User: What is the starting design, and how does it sit on its target?

Target, ACR from Hoylesella saccharolytica: MCDLETFQLHLKMLKEGENRFKYSLDDGFFEAIDAPEVKSGKLDVELSAHRNADFFELNFHTKGWVNIPCDLCLDDMKQPIDTANRLLVKFGEAYSEDDEQVVVEENNPVLDLSWFIYEFIVLNIPIKHVHAPGKCNPEMIDMLHTHMAAQGAGDNEQQSIDPRWMKLKEIKNNIKD

Starting binder: NNERLLRILRKNLKKLREMIEELRRKIESSSGAQRRIAKYLYEKYLRLYAITKYLYERVKASQ

Here is the predicted structure of the unmutated complex.
Amino acid sequence: MCDLETFQLHLKMLKEGENRFKYSLDDGFFEAIDAPEVKSGKLDVELSAHRNADFFELNFHTKGWVNIPCDLCLDDMKQPIDTANRLLVKFGEAYSEDDEQVVVEENNPVLDLSWFIYEFIVLNIPIKHVHAPGKCNPEMIDMLHTHMAAQGAGDNEQQSIDPRWMKLKEIKNNIKD
Amino acid sequence: NNERLLRILRKNLKKLREMIEELRRKIESSSGAQRRIAKYLYEKYLRLYAITKYLYERVKASQ
Repeated sequence: MCDLETFQLHLKMLKEGENRFKYSLDDGFFEAIDAPEVKSGKLDVELSAHRNADFFELNFHTKGWVNIPCDLCLDDMKQPIDTANRLLVKFGEAYSEDDEQVVVEENNPVLDLSWFIYEFIVLNIPIKHVHAPGKCNPEMIDMLHTHMAAQGAGDNEQQSIDPRWMKLKEIKNNIKD
Repeated sequence: NNERLLRILRKNLKKLREMIEELRRKIESSSGAQRRIAKYLYEKYLRLYAITKYLYERVKASQ
């Protein structure tokens, strides 16, 4: 069972200059955070935290693999992960996050790394992720190819379906029954 | 044939609806990195649902 307290970084305990940490992620990590898409994997995270007074530069290197649903068949596929990410942190009056900086209260100097690490993993996954050719559920692939070729507009197969013409609001309404 | 494809697509649509609802709840109940990820995934799965729904309707109409 994963102890999420391990991912709490106590900023005031960091020495000036370089601090190094290592984390191992497995299925327990994803279960503990109740992860939505990526629910299993095995990865190593190396954190280099550079402290300069009340400013912290956190550099993460995350390597391993995760299981993620294939875009075509929805069966799991193993996706390799190798990513480097930087997080800038400083002390301030109230906790806040924006695109590039996190502010942590000096009176509560703890930064939870777990969701940042998960975010870095998810953002490293290619936008389209499908099995290698021939590795998807062949029944689904054969049926989709056959039916799309027979019913397509006669255009090239790369443009058979384009959901950009449907607004997100219309998509949400189609889900409801 | 079409009946088997419709069953597969219907099953996939159900899985996608469940994921989308989970993500919607996480958007409403979270903040920070968790919310950013939930929003990102929510839009991704909405688009995948739209594609899958379109295919389902095309196959169904061809019977």

Model: It is a 63-residue minibinder with two helices. The first lies along the target's Pro36, Leu74 and Met140. The second runs from the target's Trp115 past Glu37 toward Leu168 and Ile175. Nothing here has been made or measured: all structures and outcomes are predictions.

User: What does arginine in place of the binder's Lys44 do?

Model: Predicted affinity rises, and this design becomes the baseline. Lysine, on the second helix, forms a salt bridge with the target's Glu37 and a hydrogen bond with His129. Arginine keeps both and adds a salt bridge to the target's Asp71, probably because its broad charged tip can span both acids.

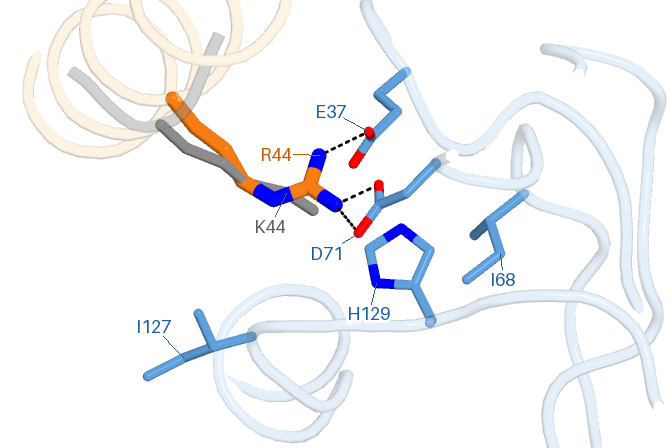
Arginine in place of Lys44 near the target's Glu37, Asp71 and His129, with the old side chain gray, the new one orange and target residues blue. In every panel, a dashed line is a polar contact in that particular model; only those that persist from model to model count as bonds in the text.

User: What about valine in place of both Ala33 and Tyr49?

Model: Predicted binding barely changes, so the baseline stays. Val33 keeps alanine's contacts with the target's Glu97, Trp115 and Phe116 and adds Glu119. Val49 loses tyrosine's contact with the target's Ile175, and nearby packing thins. Gains and losses may cancel.

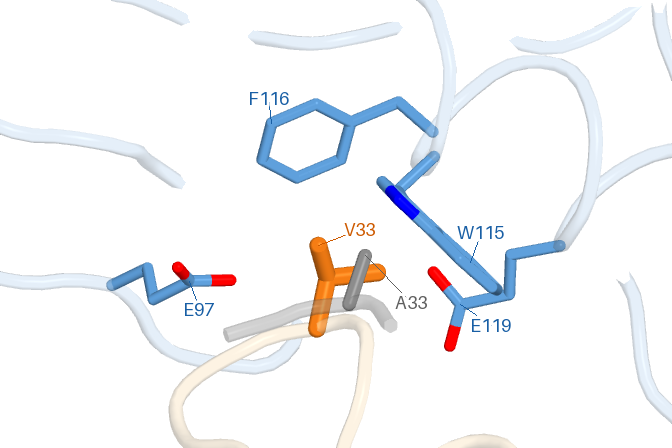
Valine in place of Ala33, with the target's Glu97, Trp115, Phe116 and Glu119.

User: And valine in place of the binder's Ile37?

Model: This is a better predicted binder and the new baseline. Valine still rests on the target's Tyr118 and Glu119 but gives up Val122, which the binder's Leu41 now touches. The binder's Arg36 also packs against Glu119. A smaller side chain may let its neighbours settle closer.

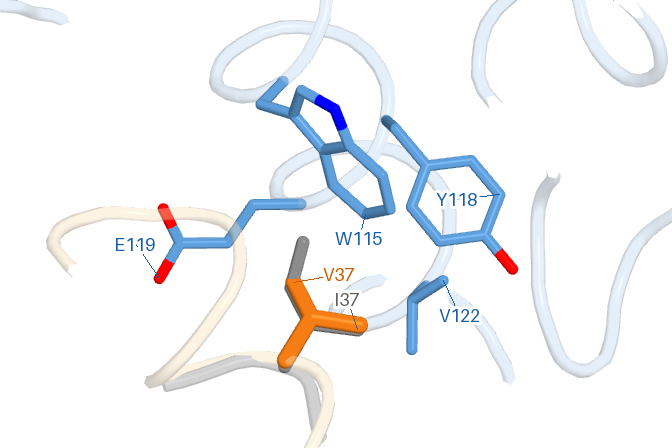
Valine in place of Ile37, with the target's Tyr118, Glu119 and Val122.

User: How does tyrosine in place of Leu9 fare?

Model: Predicted affinity holds level, and the mutation is not kept. Leucine, on the first helix, sits against the target's Met140, while tyrosine only grazes Met140 and Leu144. Elsewhere, the binder's Arg47 gains a hydrogen bond and Arg4 loses some packing.

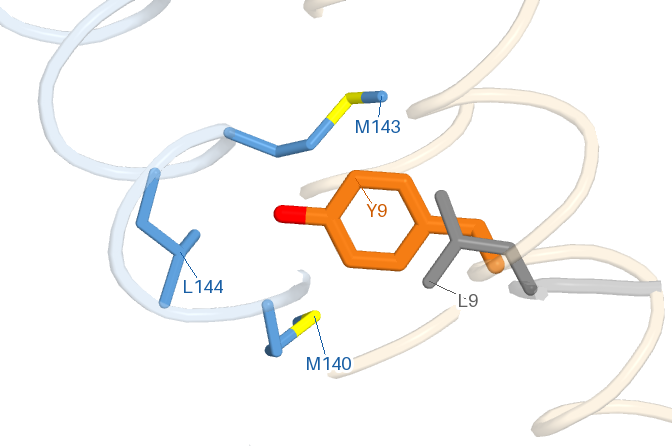
Tyrosine in place of Leu9, with the target's Met140, Met143 and Leu144.

User: What happens with tyrosine in place of Lys26?

Model: The design is predicted to bind more weakly, so the baseline stands. Tyrosine keeps lysine's contacts with the target's Pro36 and the backbone of Asp34, and it reaches Trp115. It cannot form the salt bridge to Asp34, and the rigid ring may be poor compensation.

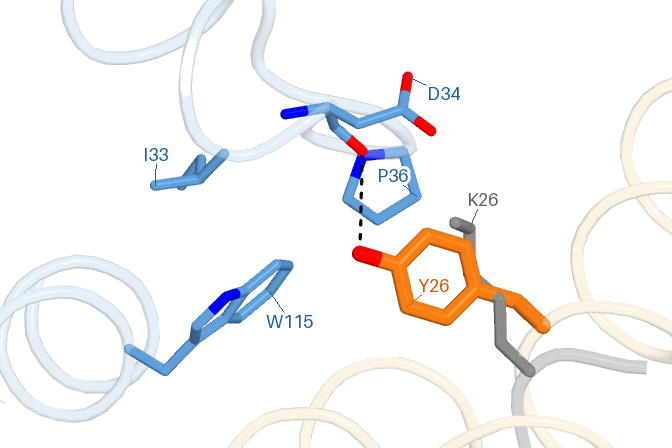
Tyrosine in place of Lys26, with the target's Asp34, Pro36 and Trp115.

User: And arginine in place of Lys53?

Model: Predicted binding is about the same, and lysine stays. Neither side chain makes lasting contact with the target from this spot on the second helix.

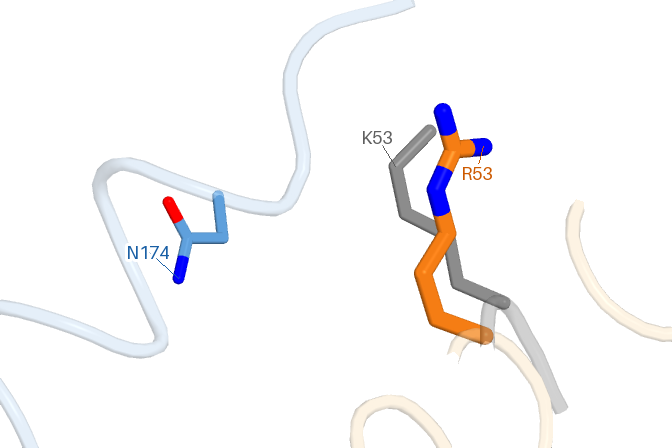
Arginine in place of Lys53, with the target's Asn174.

User: What comes of isoleucine in place of Val59?

Model: Predicted affinity hardly moves, leaving the baseline as it is. Near the binder's C-terminus, valine touches the target's Met143 and His147, whereas isoleucine keeps only His147. The extra carbon seems to offer no advantage.

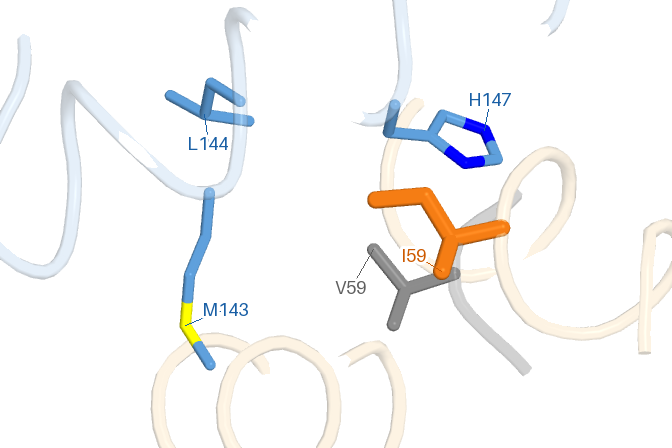
Isoleucine in place of Val59, with the target's Met143, Leu144 and His147.

User: How about valine in place of Tyr40, with tryptophan in place of Leu41?

Model: Predicted affinity falls sharply, and the pair is dropped. Val40 loses tyrosine's contact with the target's Leu123. Trp41 extends beyond leucine's site to the target's Val38 and Ile125 and hydrogen-bonds to Tyr118, but the binder's Arg44 loses its salt bridge to the target's Glu37. The large ring may disturb that arrangement, though neither mutation is seen alone.

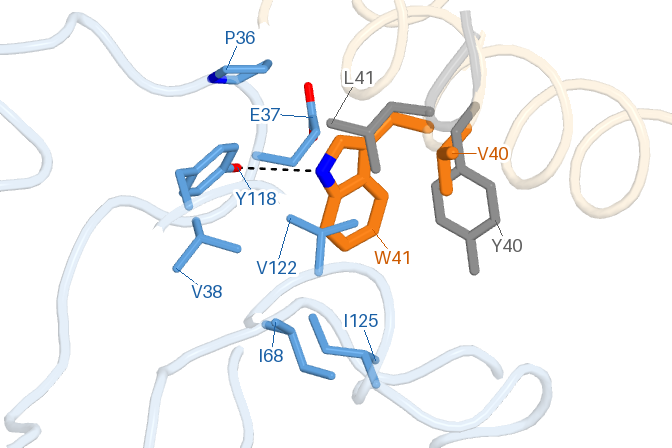
Tryptophan in place of Leu41 and valine in place of Tyr40, with target residues including Glu37, Tyr118, Val122 and Ile125.

User: What about tryptophan in place of Asn12 and leucine in place of Tyr49?

Model: These give a poorer predicted binder and are not kept. Trp12 touches the target's Leu74, as asparagine does, but the binder's Leu16 loses its hold there, suggesting crowding. Leu49 gives up tyrosine's contact with the target's Ile175. Either mutation could be responsible.

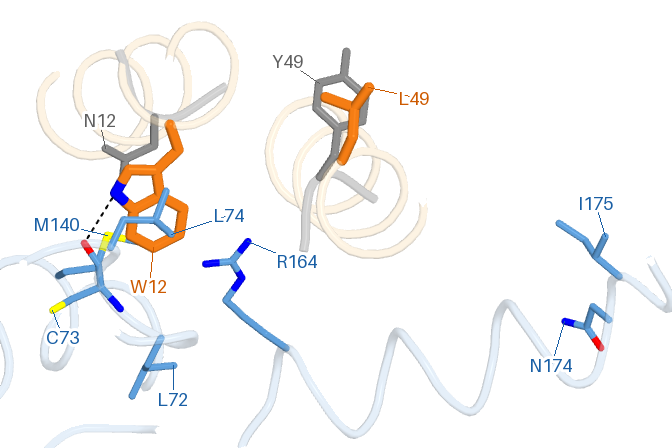
Tryptophan in place of Asn12 and leucine in place of Tyr49, with target residues including Leu74 and Ile175.

User: And glutamate in place of Arg4, with isoleucine in place of Leu48?

Model: Predicted binding is essentially unchanged, as is the baseline. Glu4 trades a salt bridge with the target's Glu139 for a nearby like charge and some packing on Met143. Ile48 touches the target's Asp71, just as leucine does. That salt bridge appears dispensable.

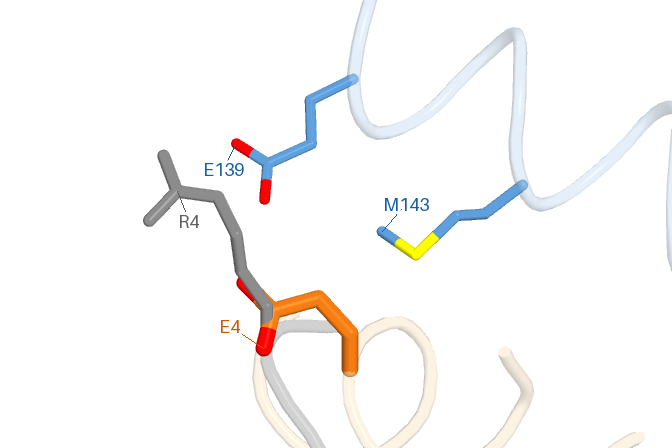
Glutamate in place of Arg4, with the target's Glu139 and Met143.

User: What do isoleucine in place of Asn12 and phenylalanine in place of Ser62 do?

Model: Together they are predicted to diminish binding greatly, and both are discarded. Ile12 touches the target's Met140 as well as Leu74, and Phe62 lies against the target's His147, which serine only brushes. Yet the whole binder shifts, and its Leu41 leaves the target's Val122. The added packing may come at the expense of the overall fit.

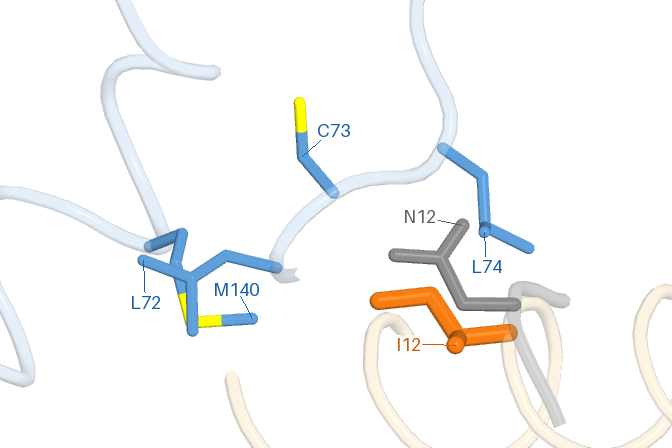
Isoleucine in place of Asn12, with the target's Cys73, Leu74 and Met140.

User: How do phenylalanine in place of Ile8 and methionine in place of Lys26 fare?

Model: The design is predicted to bind more tightly and becomes the baseline. Phe8 keeps isoleucine's contacts with the target's Glu139 and Met140 and adds Cys73 and Asn137, while the binder's Asn12 gains a hydrogen bond to Cys73's backbone. Met26 gives up the target's Asp34 and packs against Pro36 and Trp115. The ring may fill spare room, and methionine may adapt better than tyrosine, but the credit cannot be divided.

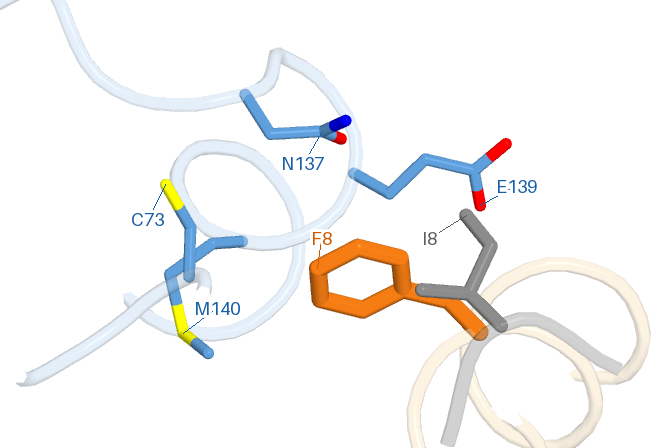
Phenylalanine in place of Ile8, with the target's Cys73, Asn137, Glu139 and Met140.

User: What about proline in place of the binder's Arg36?

Model: This is a far poorer predicted binder, so arginine stays. Its salt bridges to the target's Glu97 and Glu119 vanish, and proline makes no stable contact. Proline may also distort the helix, which would fit the binder's Leu46 losing the target's Ile171 and Lys172.

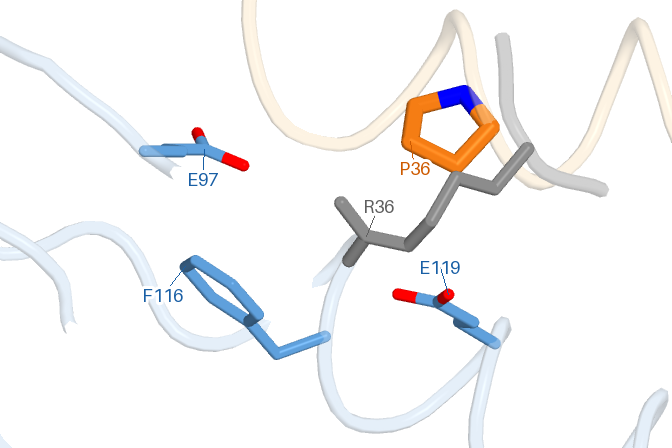
Proline in place of Arg36, with the target's Glu97, Phe116 and Glu119.

User: And aspartate in place of Arg4, with tyrosine in place of Gln34?

Model: Predicted affinity falls steeply, and neither is kept. Arg4 only skims the target's Glu139 in this baseline, and aspartate loses touch. Tyr34 lies on the target's Trp115, like glutamine. The binder's Asn12 loses its hydrogen bond, but the contacts do not readily explain so large a drop.

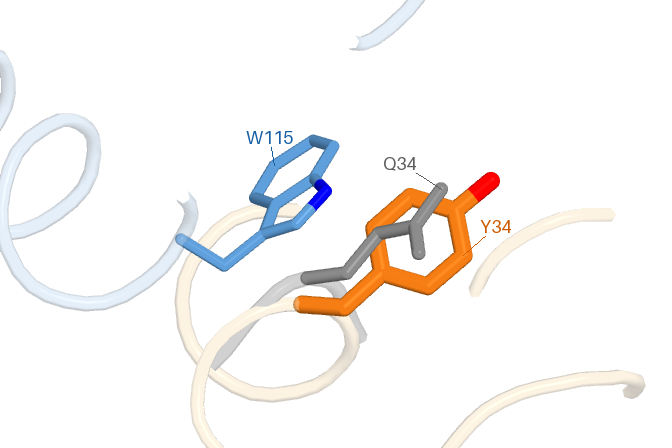
Tyrosine in place of Gln34, with the target's Trp115.

User: What does methionine in place of Glu43 do?

Model: Predicted binding stays about level, and the baseline remains. Glutamate rests against the target's Leu168, while methionine finds no steady partner. The binder's Ile20 and Leu46 also lose packing, apparently at little cost.

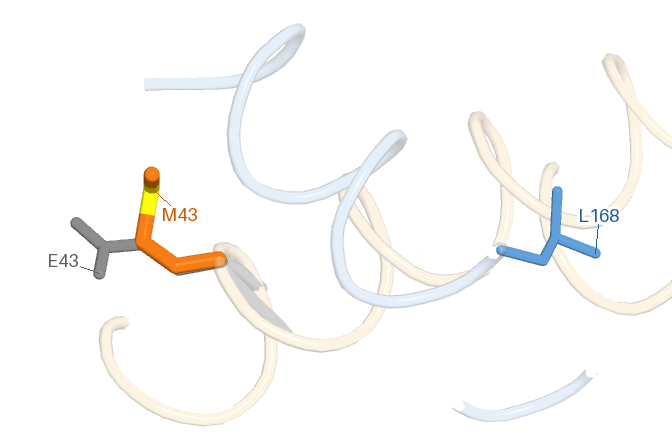
Methionine in place of Glu43, with the target's Leu168.

User: And histidine in place of the binder's Val37?

Model: It is predicted to bind much more weakly, so valine stays. Histidine hydrogen-bonds to the target's Tyr118 and reaches Pro36 and Val122, but leaves Trp115 and Glu119. The binder's Ala33 also loses the target's Glu97 and Trp115. Since valine outperforms isoleucine too, this site probably has little room.

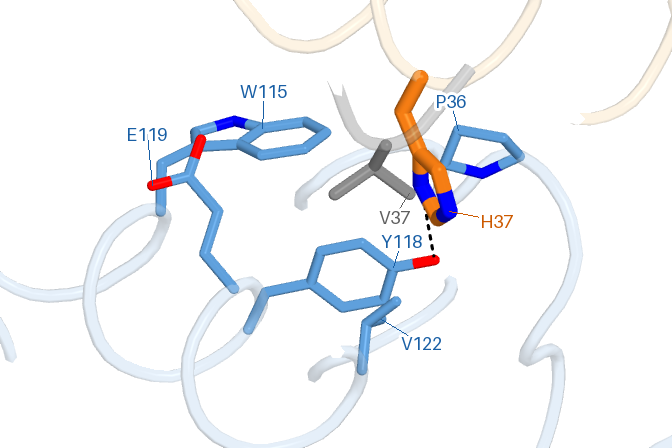
Histidine in place of Val37, with the target's Pro36, Trp115, Tyr118 and Val122.

User: Which design comes out best?

Model: The one carrying Phe8, Met26, Val37 and Arg44. It is a far better predicted binder than the start, with a confidently modelled interface.

Final binder: NNERLLRFLRKNLKKLREMIEELRRMIESSSGAQRRVAKYLYERYLRLYAITKYLYERVKASQ

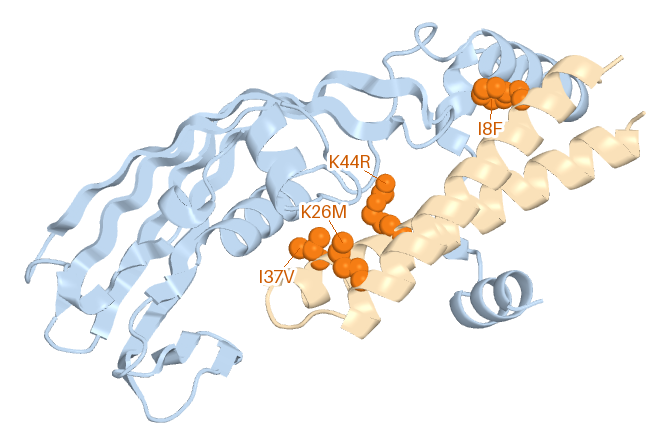
The final complex, with the target pale blue, the binder pale orange and the side chains that differ from the start as orange spheres.

User: So what does this target want from a binder?

Model: The predictions favor arginine at binder positions 36 and 44, facing the target's Glu97 and Glu119, and its Glu37 and Asp71, respectively. Between them, they favor a small nonpolar side chain at 37, with Tyr40 and Leu41 retained against the target's Val122. On the first helix, they favor Phe8 by the target's Met140 together with Met26 by its Trp115, and Asn12 left beside its Cys73.

Conservative swaps at binder positions 48, 53 and 59 appear tolerated. The predictions argue against proline at 36, histidine at 37 and tyrosine at 26 and, less certainly because they come in paired mutations, tryptophan at 41 or larger hydrophobic residues at 12. Extra contacts seem to help only when the surrounding fit survives.